How does a binder grip a surface where long, positively charged lysines and arginines lie among greasy phenylalanine and methionine side chains? That is the problem posed by a site, mostly strands with adjoining loops, on the UPF0235 protein HKL88_03175 from a Bacteroidia bacterium.

Target: MLVIFVKVKPGASHNELHVESPNMLSVKIKAKPVDGQANRYLVDYLAEKLNISRSKITIQKGASSRMKRIALGMVQSEWDEILKKISA

Starting nanobody: QVQLQESGGGLVQAGGSLRLSCKASGIIFSSYTMTWYRQAPGKERELVALIDSKGDTDTVDSVKGRFTISRDNVQNTVYLEMNNLKPEDTAVYYCNAFTDYSPPEYWGQGTQVTVSS

Predicted structure:
């Protein structure tokens, strides 16, 4: 289980993802912050953008916070390859 | 006017310890998540540790077991205790404050930590 941190800005005009460091992403999502589905929207966006199954993405802490601790069901080498692809 | 003021940085030998402080004014401190970031020369700013309004903490794996974040809601201050410092910990350390209920984030000006080998 690999852990990353995701800083989320909900209610944005478009979805956007930036790699801030190997263990931190900054993400804008269109879902509104008071929508009960904002976390599902985030997980769906991450799954699509990172090209991984939703089942590999778990919000461990910060479900109601802009800073989320997220567990990825993968090893470091798999994550390193994903980072290369989304940074290119 | 919101102000975050870091202090406690300096030059220290590898294996040494430092305690950083960040005093906040102009916010309802107990409602904010306080975060430490660092930026080494030529590198991206990175998360180091955070402590939320409930007192729950989190730290990145590279400093886990060496750095401890804590807060004092009476003194409106967040601390970063740094032990067993390594040259790779050399950076400007920034205090950050945000809440889930307000868009603005606030940043301090940073304090330099230099770890010599």
């Amino acid at each position: 289980m690999l852990v990353i941190f995701v800083k989320v800005k909900p209610g944005a005009s478009h979805n956007e993802l930036h790699v801030e460091s190997p263990n931190m992403l900054s993400v804008k999502i269109k879902a509104k912050p008071v929508d009960g589905q904002a976390n599902r929207y985030l997980v769906d966006y991450l799954a699509e953008k990172l090209n991984i199954s939703r089942s590999k993405i778990t919000i461990q802490k910060g479900a109601s916070s802009r800073m989320k601790r997220i567990a990825l069901g993968m090893v470091q080498s798999e994550w390193d390859e994903i980072l290369k692809k989304i940074s290119a | 006017q919101v102000q975050l003021q870091e202090s406690g940085g300096g030059l220290v030998q590898a294996g040494g310890s430092l305690r950083l402080s960040c005093k906040a004014s102009g916010i309802i401190f107990s409602s904010y998540t306080m975060t430490w970031y660092r930026q080494a020369p030529g590198k991206e700013r990175e998360l180091v540790a955070l402590i939320d309004s409930k007192g729950d903490t989190d730290t990145v794996d590279s400093v886990k077991g060496r750095f401890t974040i804590s807060r004092d809601n009476v003194q409106n201050t967040v601390y970063l205790e740094m032990n067993n410092l390594k040259p790779e910990d050399t950076a400007v350390y920034y205090c950050n404050a945000f809440t889930d209920y307000s868009p603005p984030e606030y940043w301090g000006q940073g304090t330099q930590v230099t770890v010599s080998s």

The structures and effects described here are a model's predictions, plausible but never measured. Residues are numbered sequentially along each chain, without an antibody numbering scheme. Substitutions are always in the binder, and each mutant is built on and compared with the best design so far, initially the starting nanobody.

Problem. Binder L50 in CDR2 rests on target M67. In CDR3, F98 lies against target R66 and M67, while D100 touches target S65 and hydrogen-bonds to the R66 backbone. Does L50->I + F98->H + D100->Y make binding tighter, looser or the same?

Solution. Looser, by prediction. The mutant cannot be placed reliably on the target, so the contacts offer no explanation.

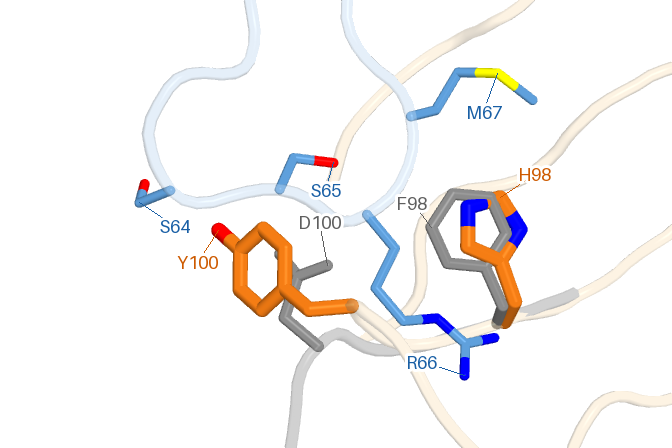
D100->Y and F98->H near target S65, R66 and M67, with old side chains gray, new ones orange and target residues blue. These views use one predicted model apiece and draw its polar contacts as dashes; some don't hold up in repeat predictions, and the text doesn't count them.

Problem. Binder E105 in CDR3 forms a salt bridge with target K7. Is E105->D likely to make the binder stickier?

Solution. No, likely unchanged. The shorter acid keeps the bridge, though it sits near the like charge of target E20. Either length apparently reaches the lysine.

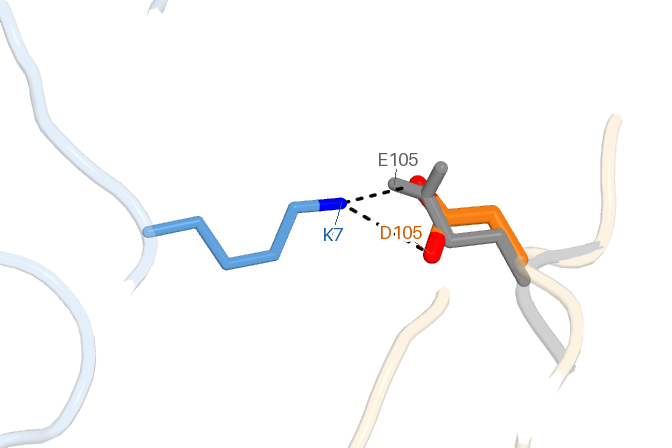
E105->D beside target K7.

Problem. Binder T57 in CDR2 hydrogen-bonds through its backbone to target K61. What would you anticipate from T57->P?

Solution. A predicted improvement, and the substitution stays. The backbone bond survives, and neighboring D56 gains a salt bridge to K61. Proline may stiffen the loop in a shape that presents this acid.

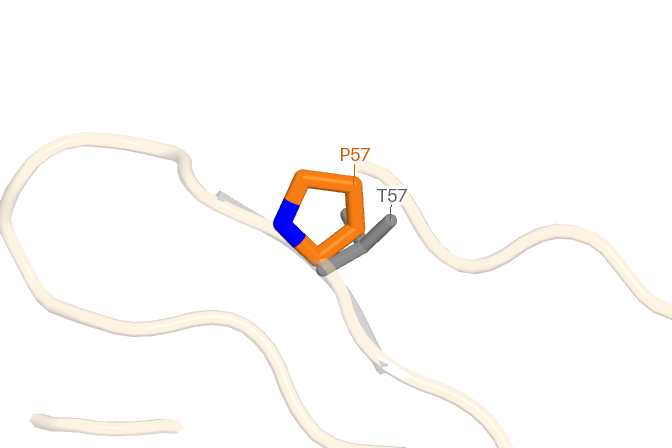
T57->P, with no target residue close enough to draw.

Problem. Binder D58 in CDR2 rests on target F5 and pairs with R69, while F98 and D100 hold the target's S65 to M67 stretch. Predict the consequence of D58->Q + F98->T + D100->Y for engagement.

Solution. Probably much weaker engagement. No dependable complex emerges. Removing two acids and a ring may strip away anchors, but their shares cannot be separated.

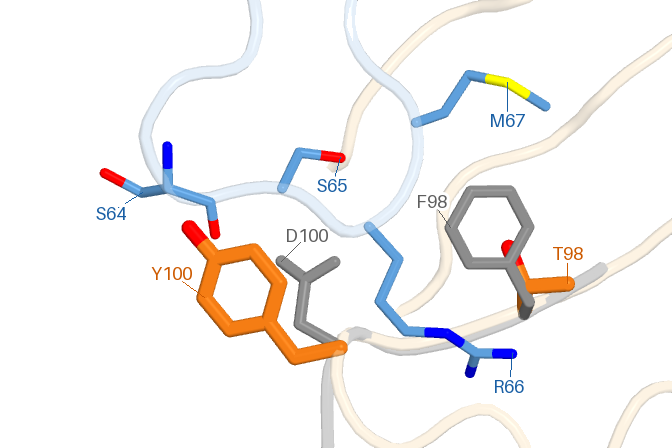
D100->Y and F98->T near target S65, R66 and M67.

Problem. In CDR3, Y101 has no steady contact, P103 grazes target R66, and E105 pairs with target K7. Give a verdict on Y101->D + P103->G + E105->D.

Solution. Tighter in the model, and all three carry forward. D101 and G103 only brush R66, and D105 keeps the bridge. Binder D61 gains a salt bridge to target R69, and F98 reaches K7. Since E105->D alone was neutral, added negative charge or loop flexibility may be what helps.

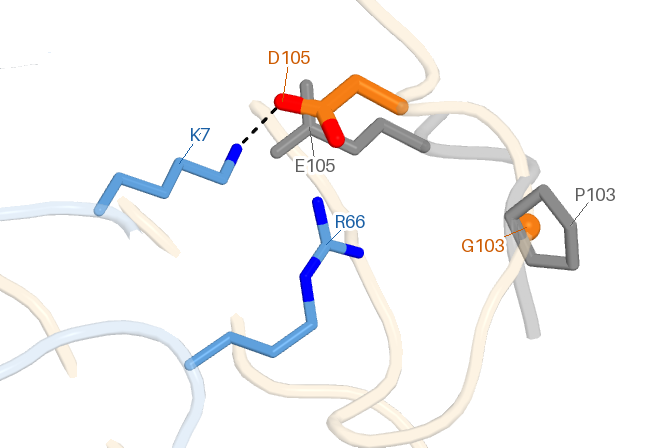
E105->D and P103->G with target K7 and R66.

Problem. Binder D58 contacts target F5 and R69, the T99 backbone bonds to target R66, and G103 skims that arginine. Is D58->E + T99->P + G103->T likely to be stickier?

Solution. No, likely far less sticky. E58 bridges target K61 and R69, but P99 and T103 make no steady contact. The binder shifts, losing the P57 backbone bond and D61 bridge. An extra ion pair apparently cannot repay those losses.

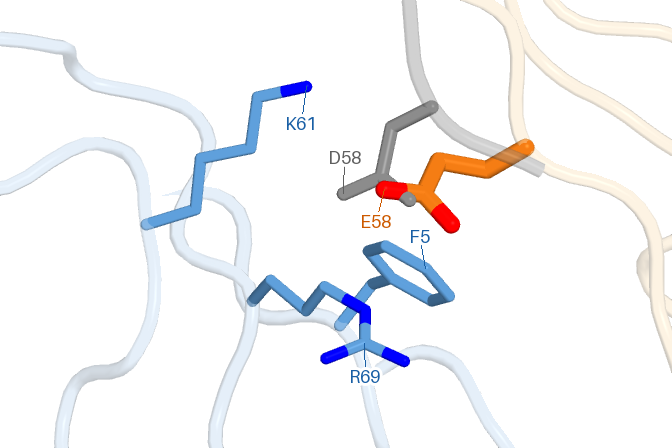
D58->E among target F5, K61 and R69.

Problem. Binder F98 lies against target K7, R66 and M67, D100 bonds to S65 and R66, and G103 grazes R66. What do you expect from F98->I + D100->P + G103->S?

Solution. Essentially no predicted change, so none is kept. The binder shifts, with I98 keeping the ring's partners and P100 giving up the hydrogen bonds. New bonds from binder S103 and T99 to target K9, and T59 to R69, may compensate.

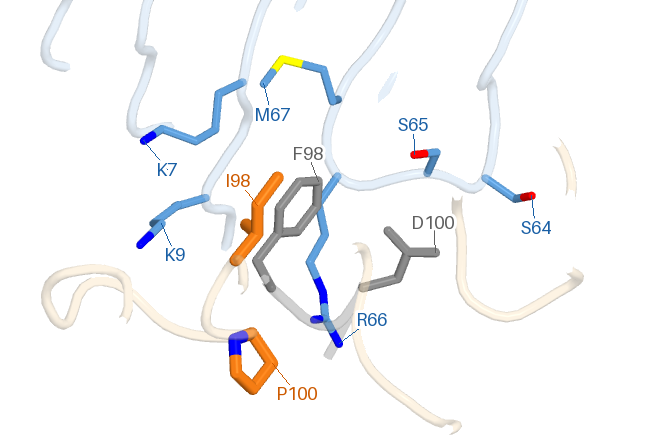
F98->I and D100->P near target K7, K9, S65, R66 and M67.

Problem. Binder D56 pairs with target K61, T59 brushes target F5 and R69, and D100 grips S65 and R66. Predict how D56->N + T59->Q + D100->L affects engagement.

Solution. Probably much weaker engagement. The model finds no trustworthy arrangement. Neutralizing two acids that face a basic surface is a plausible cause.

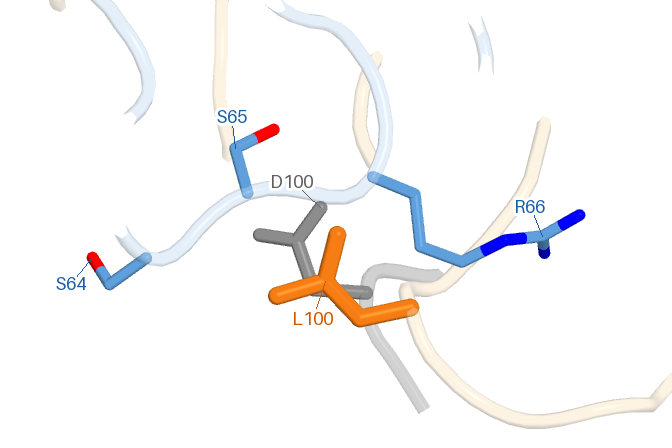
D100->L near target S65 and R66.

Problem. Binder D56 bridges target K61, F98 covers target K7, R66 and M67, and D101 skims R66. Is D56->E + F98->I + D101->T tighter, looser or the same?

Solution. Predicted to be looser. E56 loses the bridge, I98 keeps only R66, and T101 still just skims it. Binder D100 also loses its bond to S65. Isoleucine's ability to replace the ring seems to depend on its neighbors.

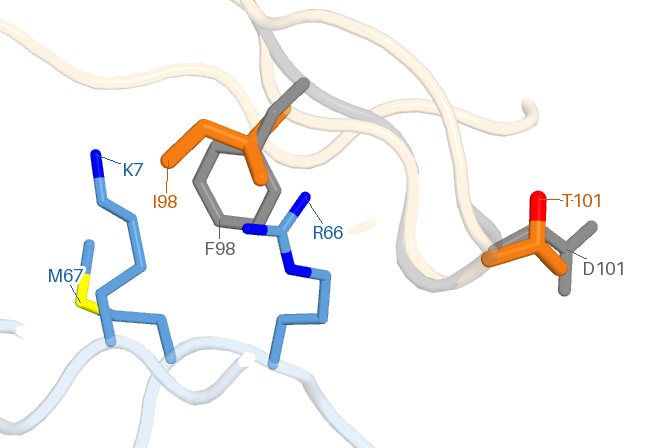
F98->I and D101->T with target K7, R66 and M67.

Problem. The backbone of binder T99 hydrogen-bonds to target R66. Is T99->D likely to add stickiness?

Solution. No, likely less sticky. D99 finds no steady partner, and D100 loses its bond to target S65. New contacts elsewhere apparently fail to compensate, so extra negative charge is not sufficient.

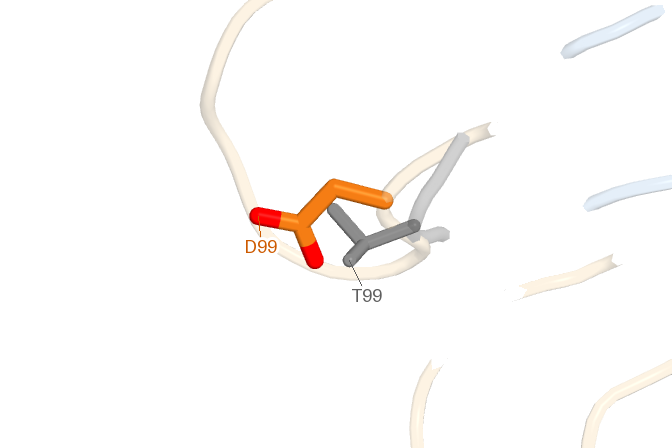
T99->D, with no target residue near enough to show.

Problem. Binder T33 in CDR1 and P104 in CDR3 have no steady contacts, while T99 bonds to target R66. What would you anticipate from T33->I + T99->D + P104->G?

Solution. A predicted improvement, and all three are kept. I33 settles against target M67, D99 grazes R66, and G104 stays clear. In the framework, Y37 gains target E20 and S21, and E44 meets P22, although some contacts around CDR2 fade. Because T99->D alone hurt, the gain probably depends on greasy I33, flexible G104 or both.

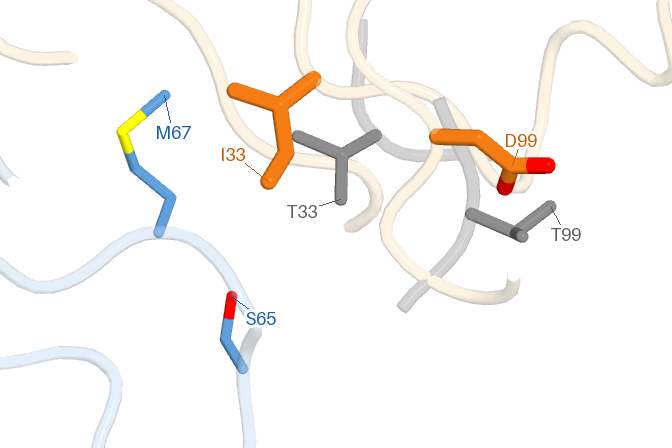
T33->I and T99->D near target S65 and M67.

Problem. Binder D100 nestles against target S65 and hydrogen-bonds to both S65 and R66. Predict the effect of D100->E on engagement.

Solution. Probably weaker engagement. E100 keeps the hydrogen bonds but loses the close fit against S65, and binder D101 loses its backbone bond to R66. With charge unchanged, the extra length is the likely culprit.

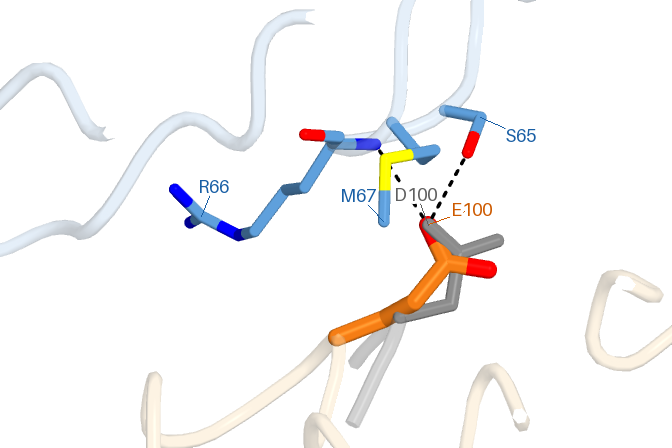
D100->E beside target S65, R66 and M67.

Problem. Binder D100 again holds target S65 and R66. What is your verdict on D100->Q?

Solution. Looser, the model says. Q100 makes no steady contact. Being both longer and neutral, glutamine seems a poor match for this loop.

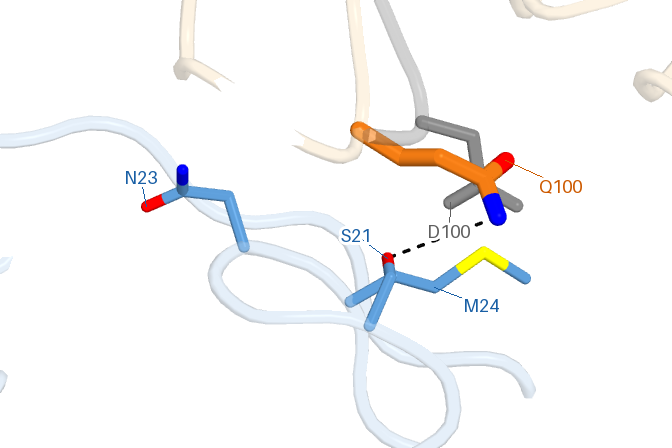
D100->Q with target S21, N23 and M24.

Problem. Binder L50 touches target F5 and M67, F98 lies against target K7, K9 and R66, and the D101 backbone bonds to R66. Is L50->M + F98->V + D101->E likely to be stickier?

Solution. No, likely much less sticky. M50 and E101 preserve their predecessors' contacts, but V98 reaches only K7, and binder D105 loses its salt bridge to K9. Valine may be too small to span those long side chains.

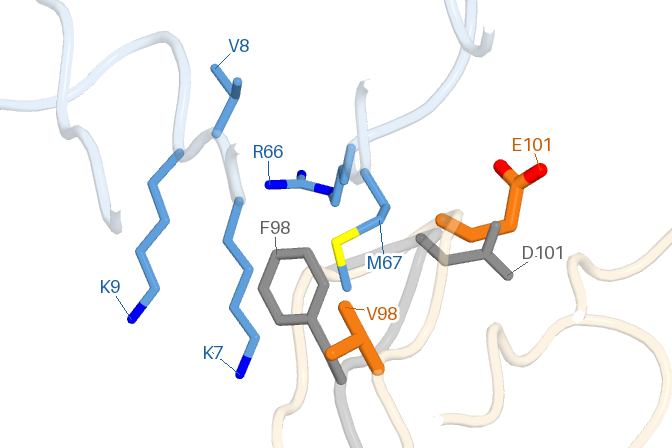
F98->V and D101->E near target K7, K9 and R66.

Problem. Binder P57 grazes target K61, F98 spans target K7, K9 and R66, and S102 brushes P10 and R66. What outcome do you expect from P57->I + F98->Y + S102->T?

Solution. A large predicted decline. I57 makes a backbone bond to K61, but the D56 bridge disappears, consistent with proline positioning it. Y98 bonds to the target's V8 backbone while losing K9, and T102 only grazes R66.

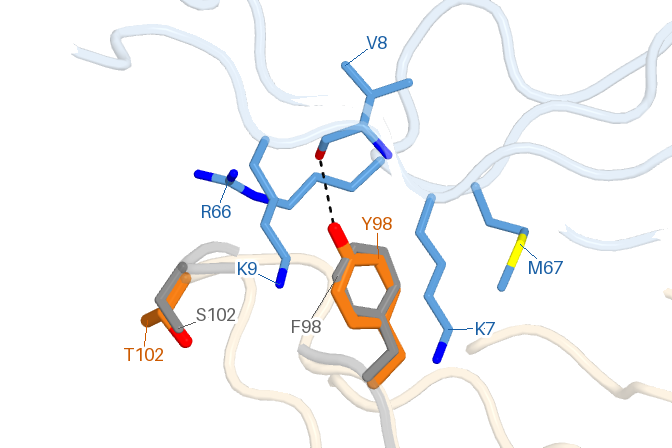
F98->Y and S102->T near target K7, V8, K9 and R66.

Problem. Binder F98 covers target K7, K9 and R66, D99 skims R66, and D100 bonds to S65 and R66. Predict engagement after F98->M + D99->R + D100->H.

Solution. Probably far weaker. M98 trades K9 for M67 and R99 gains a backbone bond to R66, but H100 only brushes it. The binder shifts, pulling I33 off target M67 and Y37 off E20 and S21. A more positive loop presumably suits this basic site poorly.

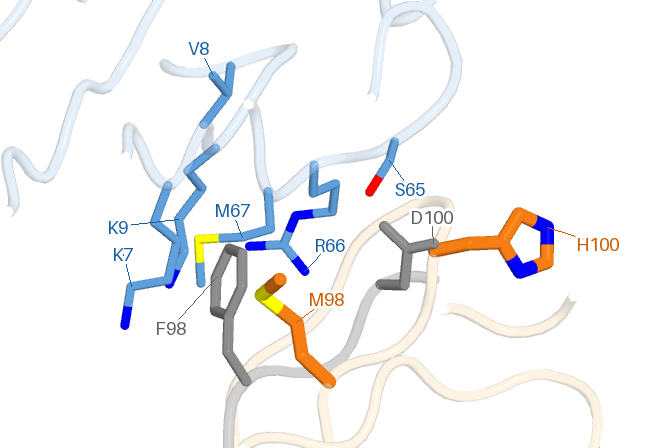
F98->M and D100->H near target K7, K9, S65, R66 and M67.

Problem. Binder L50 rests on target F5 and M67, F98 on K7, K9 and R66, and S102 grazes P10 and R66. Is L50->V + F98->D + S102->Y tighter, looser or the same?

Solution. Looser in the prediction. V50 keeps its partners, and Y102 skims K9. D98 bridges both lysines but leaves R66 and approaches the negative target E20, while binder D100 loses S65. Charge pairing may not replace the ring's broad contact.

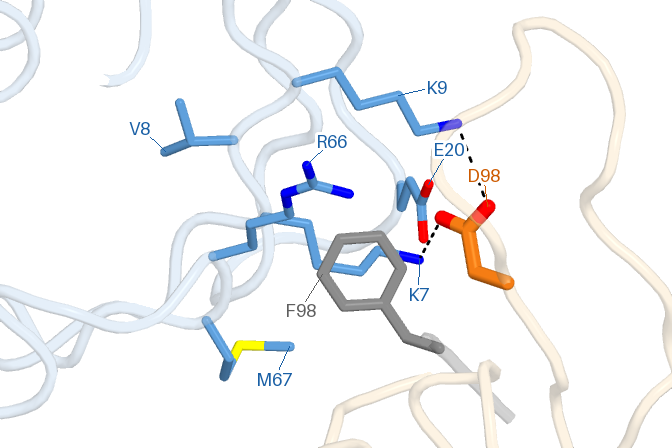
F98->D among target K7, K9, E20 and R66.

Problem. Binder L50 touches target F5 and M67, P57 brushes K61, and the D101 backbone bonds to R66. Is L50->F + P57->R + D101->Q likely to be stickier?

Solution. No, likely far less sticky. F50 keeps the greasy contacts, but Q101 only grazes R66. Although R57 makes a backbone bond to K61, binder D56 and D58 both lose their bridges to it. Arginine may disturb the loop's shape and charge.

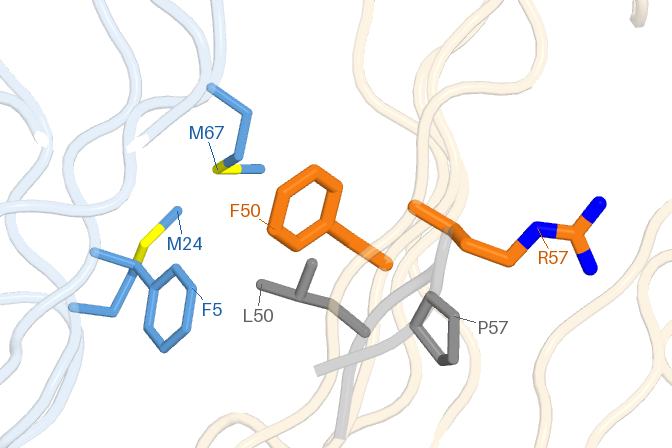
L50->F and P57->R with target F5, M24 and M67.

The best design overall carries T33->I + T57->P + T99->D + Y101->D + P103->G + P104->G + E105->D. It has a confidently modelled interface and is predicted to bind far better than the start.

Final nanobody: QVQLQESGGGLVQAGGSLRLSCKASGIIFSSYIMTWYRQAPGKERELVALIDSKGDPDTVDSVKGRFTISRDNVQNTVYLEMNNLKPEDTAVYYCNAFDDDSGGDYWGQGTQVTVSS

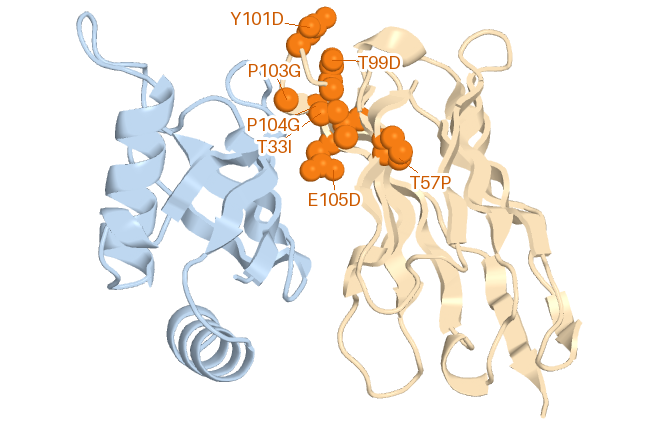
The final complex, with the target pale blue, the binder pale orange and changed side chains as orange spheres.

For this target, the predictions favor well-placed short acids around a greasy center. Binder D56 and D58 meet target K61, D58 also meets R69, and D105 pairs with K7 and K9. Aspartate at binder position 100 fits target S65 and R66, supported by the D101 backbone. Hydrophobic I33, L47 and L50 cover target M67 and F5, while Y37 engages E20, S21 and M24. Phenylalanine at 98 spans the target's K7, K9 and R66, and proline at 57 appears to shape CDR2.

The predictions argue against lengthening D100, neutralizing paired acids, or adding acids without a partner. Mutants that introduce arginine or replace F98 also mostly fare worse, though those substitutions never appear alone.